# Side-chain replacements in a minibinder against a Halieaceae SRPBCC protein

The target was a ligand-binding SRPBCC domain-containing protein from Halieaceae, possibly just one domain of it.

Target sequence: MPGFVFSSTLALPLADASARLLRPPAVNAELGPWLRMTMPAPWGERPLPDWPVGRPLFRSVILLLGVLPLDLHHFRLEATGEAGFYERSSSLVMRSWRHKRLLRAAPGGTLVEDRVVFACRLPGLGSLLAPVYRAVFRHRHRRLRRWYAQVGKQAP

Starting binder: SDPGDREYDLDDPDDLDAFLASDSANDPRALARHRRIARERGLAAATEAWWEDYGLPSFRRYLDNGGAFQ

All structures and binding effects described here were inferred by computation, not observed in experiments.

## Trial 1: E48R

Replacing the binder's Glu48 with arginine was predicted to be strongly deleterious. Glu48, in the third helix, had formed a salt bridge with the target's Arg98, and the variant could not be placed reliably on the target. Reversing the charge would put a positive side chain opposite another, so lost attraction and added repulsion were a plausible cause. The starting design remained the running best.

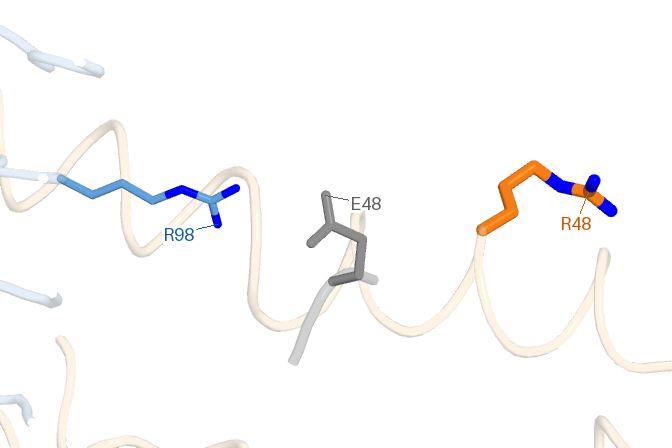
E48R laid onto the earlier pose beside target Arg98, with the old side chain gray, the new one orange and the target's residues blue. Each close-up shows one of several predicted models, with close polar atoms joined by dashes; the text follows the consensus of the predictions, so the two can differ.

## Trial 2: E52D

E52D, in the same helix, was predicted to be neutral. The binder's Glu52 had no consistent partner, whereas the shorter aspartate formed salt bridges with target Arg88 and Arg98. Elsewhere, binder Glu48 paired with target Arg95, and the backbone of binder Gly4 hydrogen-bonded to target Ser7.

These additions brought no clear gain, perhaps because exposed charges give up favorable interactions with water when they pair. The replacement was not kept.

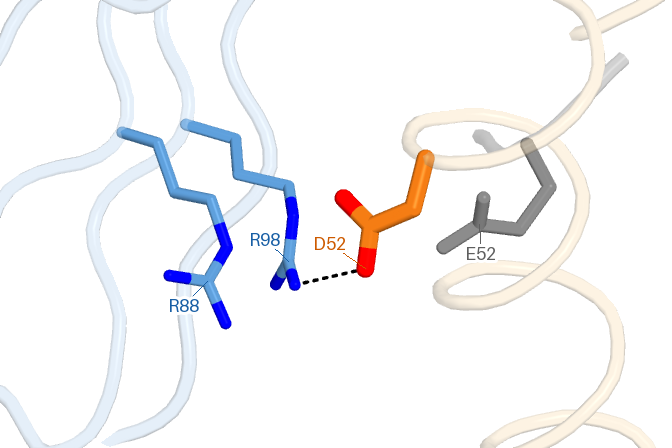
E52D with target Arg88 and Arg98.

## Trial 3: R6K

With R6K, the binder was much less likely to bind, by the model. Arg6, in the binder's strand, had only grazed target Phe4 and Val5, yet the lysine variant had no dependable pose. Lysine keeps the positive charge while losing arginine's flat, hydrogen-bonding guanidinium group, but the contacts did not explain so large an effect. The starting design stayed in place.

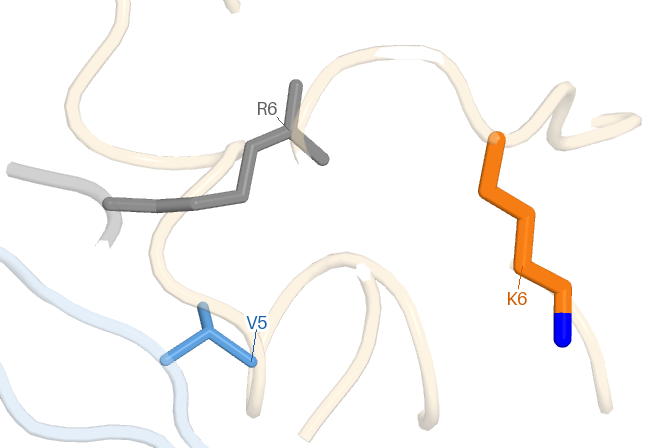
R6K laid onto the earlier pose, with target Val5.

## Trial 4: F59L

F59L was predicted to impair binding severely. From the binder's fourth helix, Phe59 had rested against target Gly84, Phe85, Tyr86, Lys100 and Leu102. With leucine there, the model found no convincing arrangement of the complex, and the variant was dropped.

A broad aromatic ring can cover the surface left open by a glycine while also meeting neighboring rings and the carbon portion of a lysine. Leucine is hydrophobic too, but it was probably too small and differently shaped to fill this space.

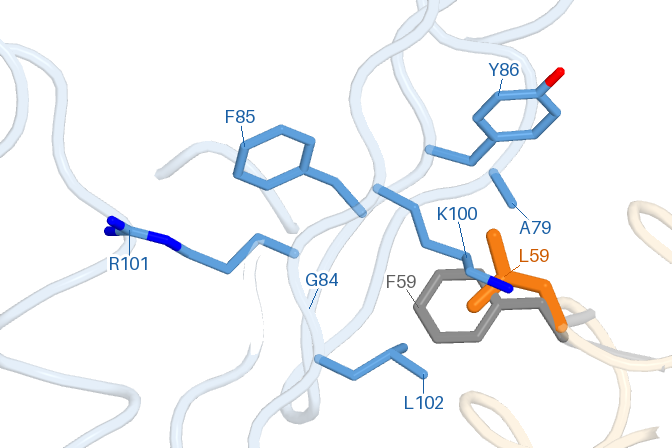
F59L among target residues including Gly84, Phe85, Tyr86, Lys100 and Leu102.

## Trial 5: L63K and F69I

Together, L63K and F69I were predicted to be highly deleterious. Binder Leu63, a helical turn beyond Phe59, had packed against target Ala79, Thr80, Ala83 and Gly84. Phe69, in the binder's tail, had only brushed target Arg104. The variant lacked a reliable pose, and neither replacement was carried forward.

Lysine was the more obvious suspect, since those small, uncharged target residues offered no counter-charge. The pair could not separate its effect from that of Ile69, however.

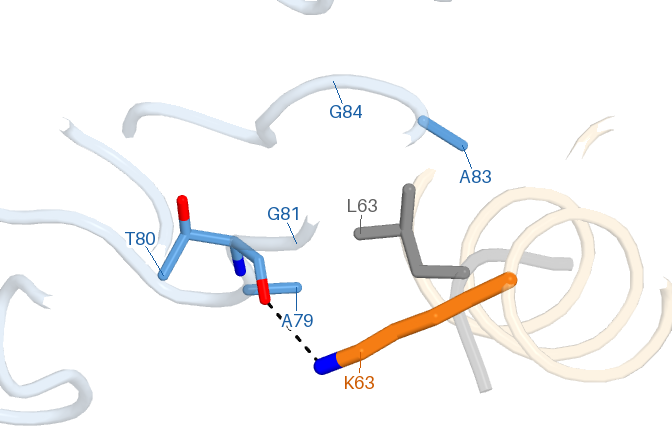
L63K with target Ala79, Thr80, Gly81, Ala83 and Gly84.

## Trial 6: D2S and S24L

The combination of D2S and S24L was predicted to improve binding. Near the binder's N-terminus, Asp2 had made no lasting contact, while the new serine hydrogen-bonded to the backbone of target Ser7. In the first helix, Ser24 had hydrogen-bonded to target Glu113, and leucine gave this up without finding a regular partner.

The new hydrogen bond may have helped, as may leucine's greater preference for helices, but neither replacement could be credited alone. This variant became the running best.

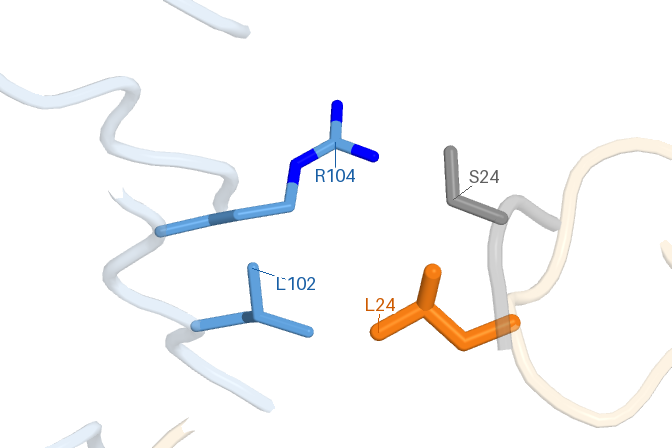
S24L with target Leu102 and Arg104, the old binder laid onto the new pose.

## Trial 7: E7Q and L63K

By the model, a binder carrying E7Q and L63K was far less likely to bind than the running best. Glu7, on the binder's strand, had lain against target Arg134 and formed a salt bridge with it. Leu63 had covered the patch around target Ala79 and Gly84, now including Gly81. No trustworthy pose emerged, and the pair was discarded.

Glutamine preserves glutamate's size but removes the charge needed for a salt bridge. Lys63 had now appeared in two strongly disfavored variants, which added to the suspicion against it and left the cost of E7Q unknown.

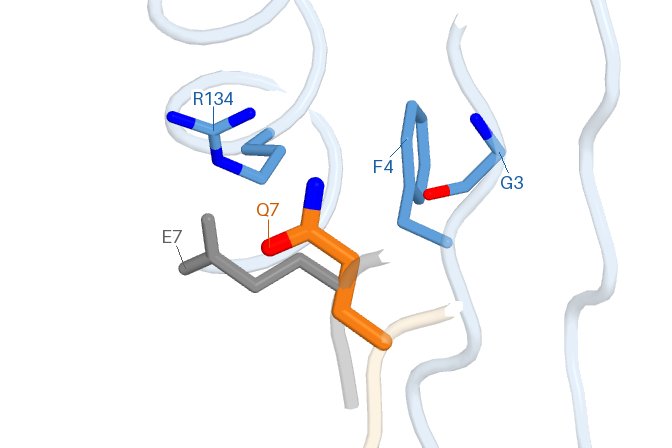
E7Q laid onto the earlier pose, with target Gly3, Phe4 and Arg134.

## Trial 8: Y8N and T47S

Y8N with T47S was predicted to impair binding greatly. Binder Tyr8 had packed against target Gly3 and shared a backbone hydrogen bond with it. Asn8 bonded to the backbone of target Val5 instead. In the third helix, Thr47 had packed against target Met1, while Ser47 made only glancing contact with target Val117.

The pose shifted, with the binder's strand apparently sliding along the target's. Binder Asp5 left target Phe6 for Ser8, Thr9 and Arg145. Binder Arg6 lost its backbone bond to target Val5, and binder Glu7 no longer packed against target Arg134. Both replacements removed nonpolar surface, which may have outweighed the new contacts. Neither was retained.

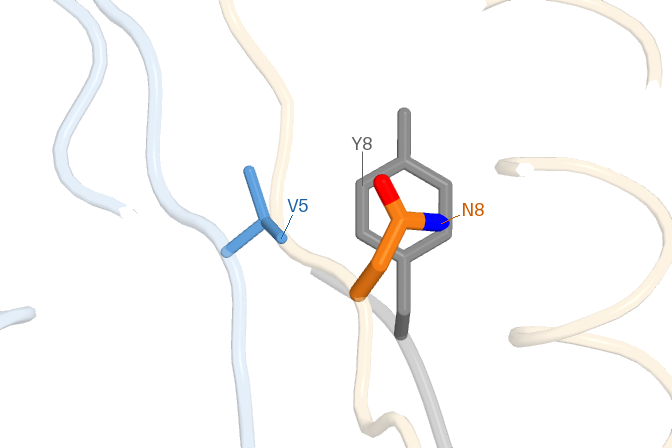
Y8N with target Val5, the old binder laid onto the new pose.

## Trial 9: Y8Q and L63F

A large deleterious effect was predicted for Y8Q combined with L63F. The binder's Tyr8 had sat against target Gly3, and its Leu63 against target Ala79, Thr80, Gly81, Ala83 and Gly84. The variant's position on the target was too uncertain to assign new contacts.

Glutamine, like asparagine, lacks the ring that could lie over a glycine, and phenylalanine may have been too bulky for the leucine's site. Either could have been responsible, and the running best was unchanged.

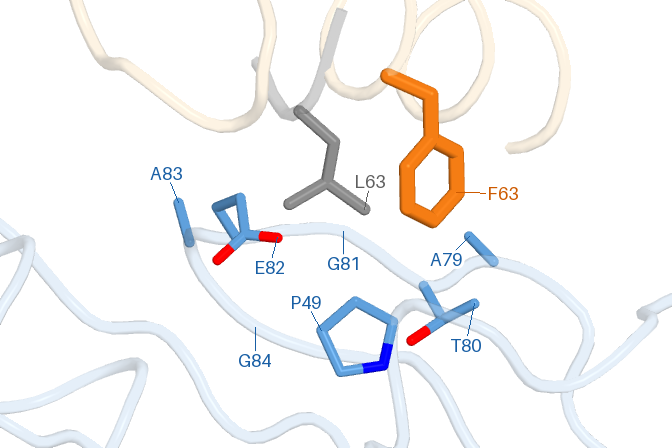
L63F laid onto the earlier pose, with target residues including Ala79, Thr80, Gly81, Ala83 and Gly84.

## Trial 10: E48R

E48R, this time on the design carrying Ser2 and Leu24, was predicted to impair binding sharply. Here the binder's Glu48 had been only marginally in contact with target Arg98, yet arginine again left no credible pose and was rejected.

A broken salt bridge therefore could not be the whole explanation. Placing a bulky positive group near Arg98 was a reason that fitted both trials.

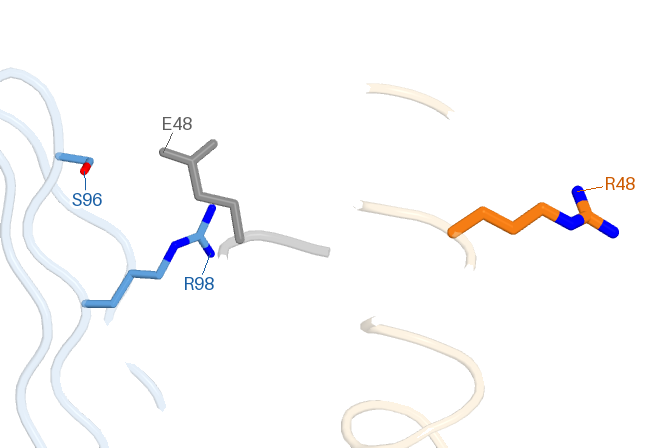
E48R laid onto the earlier pose, with target Ser96 and Arg98.

## Trial 11: S2P and L24S

The prediction for S2P with L24S was neutral. Binder Pro2, which has no hydroxyl, lost the serine's hydrogen bond to the backbone of target Ser7 and merely skimmed that residue. Restoring binder Ser24, where leucine had no stable partner, recovered the hydrogen bond to target Glu113 and added packing against target Leu102. Binder Leu63 lost contact with target Gly81.

The gains and losses may have canceled, or both positions may have been fairly tolerant. The running best kept Ser2 and Leu24.

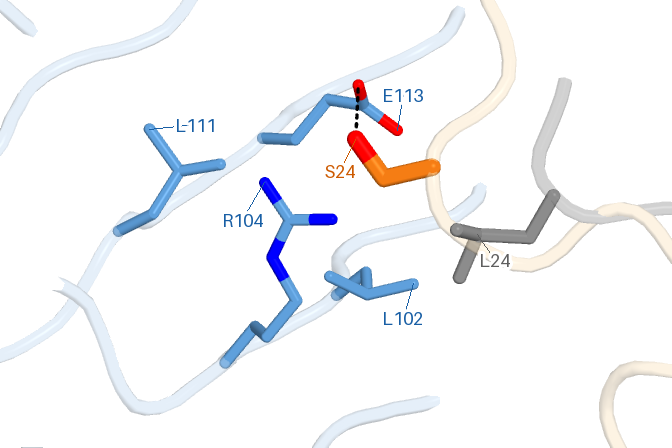
L24S with target Leu102, Arg104, Leu111 and Glu113.

## Trial 12: L24I and A44M

L24I and A44M together made the binder much less likely to bind, by the model. Binder Leu24 had no persistent target contact, and Ala44, in the third helix, had only grazed target Met1. The variant yielded no well-defined complex and was set aside.

Such sparse contacts did not account for the loss. Isoleucine branches close to the backbone and suits helices less well than leucine, and methionine needs more room than alanine, so a disturbed fold or crowding was possible.

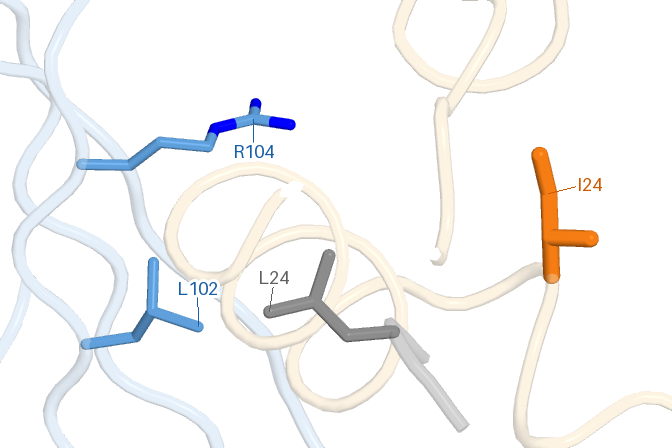
L24I laid onto the earlier pose, with target Leu102 and Arg104.

## Trial 13: F69P

On its own, F69P was predicted to be beneficial. Neither phenylalanine nor proline at this position in the binder's tail made sustained contact with the target, but the pose shifted. Binder Gly4 gained a backbone hydrogen bond with target Ser8, and binder Asp5 left target Phe6 to bond to the backbone of Thr9 and pack against Arg145. The backbone bonds from binder Arg6 to target Val5 and from binder Tyr8 to target Gly3 disappeared.

Proline restricts backbone motion and might have steadied the tail, although the contacts did not show how this would move the strand. A similar slide had accompanied the predicted loss in trial 8, so sliding alone seemed insufficient. Pro69 joined Ser2 and Leu24 in the running best.

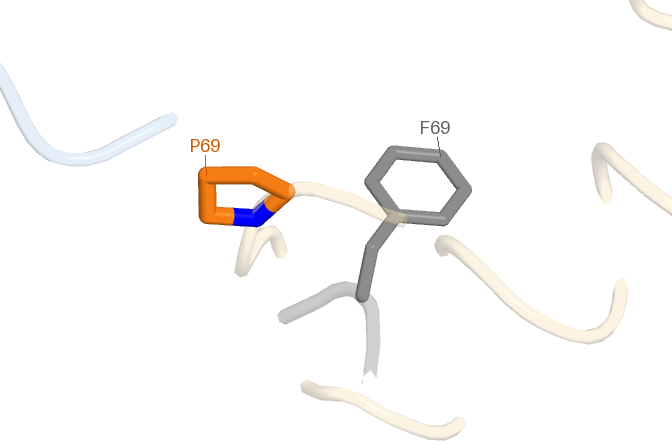
F69P, with no target residue near enough to be drawn.

## Trial 14: L63T

L63T was predicted to impair binding. The binder's Leu63 had packed against target Ala79, Thr80, Gly81, Ala83 and Gly84, and threonine kept none of these contacts reliably. The pose moved: binder Trp51 lost its hydrogen bond to target Tyr86, binder Tyr54 its backbone bond to target Lys100, and binder Leu56 its packing against target Glu78. Binder Arg6 gained a hydrogen bond to target Ser7.

This trial isolated position 63. Threonine is shorter, more polar and less suited to a helix, so leucine's nonpolar reach probably helped seat the helix. Leu63 stayed.

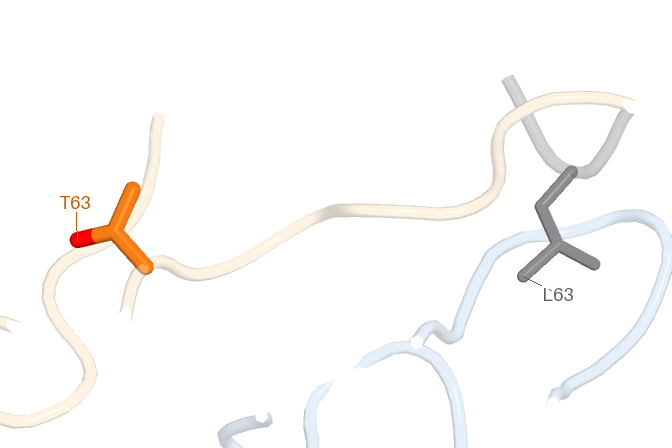
L63T, the old binder laid onto the new pose, with no target residue near enough to be drawn.

## Trial 15: F59L

In the Pro69 background, F59L was predicted to be strongly deleterious. Binder Phe59 had contacted target Phe85, Tyr86, Lys100 and Leu102. Leucine retained Tyr86 and Leu102 and reached Ala79, but let go of Phe85 and Lys100. As the pose shifted, binder Gly4 and Asp5 lost their contacts with target Ser8, Thr9 and Arg145.

As in trial 4, hydrophobicity alone did not seem to substitute for the ring's breadth, and Phe59 was retained.

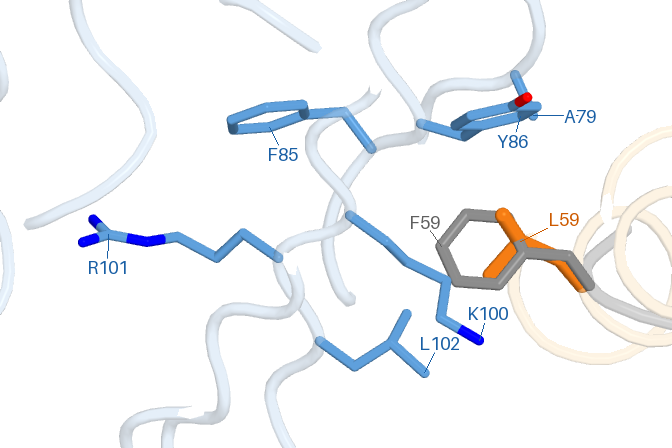
F59L with target Ala79, Phe85, Tyr86, Lys100, Arg101 and Leu102.

## Trial 16: D23R and E52D

With D23R and E52D, the binder was more likely to bind, by the model. Asp23, in the first helix, had paired with target Lys100 and Arg115 in the starting design but had no steady partner in the running best. Arg23 formed a salt bridge with target Glu113, despite lying near the positive Arg104 and Arg115. Binder Glu52 had by now acquired a salt bridge with target Arg98, which Asp52 scarcely reached.

Binder Phe59 regained packing against target Gly84. Binder Gly4 lost its backbone bond with target Ser8, and binder Leu24 lost contacts it had picked up with target Glu113 and Arg115.

The earlier neutral prediction for E52D pointed tentatively to Arg23 as the helpful replacement, but that test had used a different background. Both were kept.

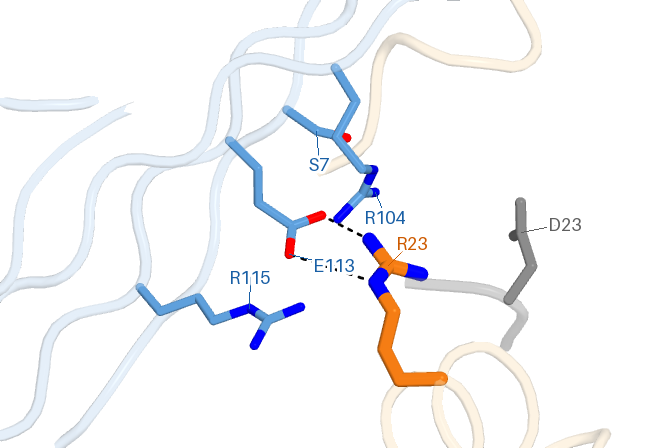
D23R with target Ser7, Arg104, Glu113 and Arg115.

## The final design

The design from trial 16 was the best overall, carrying D2S, D23R, S24L, E52D and F69P. Its modelled interface was well defined, and it was predicted to bind far better than the starting design.

Final binder: SSPGDREYDLDDPDDLDAFLASRLANDPRALARHRRIARERGLAAATEAWWDDYGLPSFRRYLDNGGAPQ

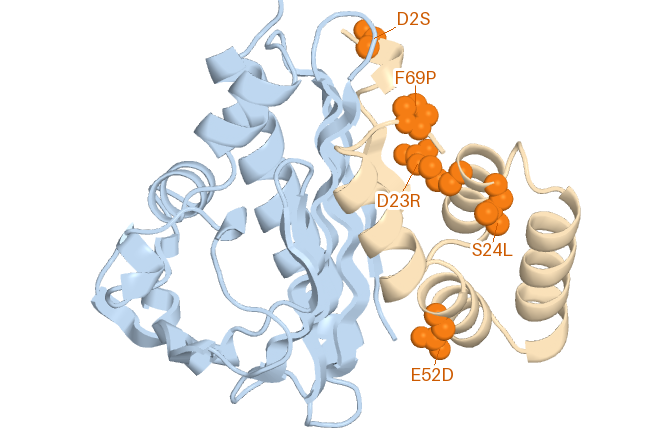
The final complex, with the target pale blue, the binder pale orange and the side chains that differ from the start as orange spheres.

## What this target wants from a binder

The predictions favored nonpolar side chains of the right shape on the binder's fourth helix: a broad ring at Phe59, over target Gly84, Phe85, Tyr86, Lys100 and Leu102, and leucine at position 63, against the patch around target Ala79 and Ala83. Binder Trp51, Leu56 and Tyr62 extended this surface, and Phe19 packed against target Val5 and Arg115, though none of these was varied.

The favored pose also paired the binder's strand with the target's N-terminal strand, using the backbones of binder Arg6, Tyr8 and Leu10 against target Ser7, Val5 and Gly3. Acidic binder residues met target arginines: Asp5 with Arg145, Glu7 with Arg138, Asp9 with Arg134 and Glu48 with Arg98. Arginine at binder position 23 appeared to suit target Glu113, and proline was favored at position 69 without a direct contact.

The clearest things to avoid, according to the predictions, were arginine at binder position 48, leucine at 59, threonine at 63 and lysine at 6. Polar amides at position 8 and lysine or phenylalanine at 63 also looked risky, but were tested only alongside other replacements.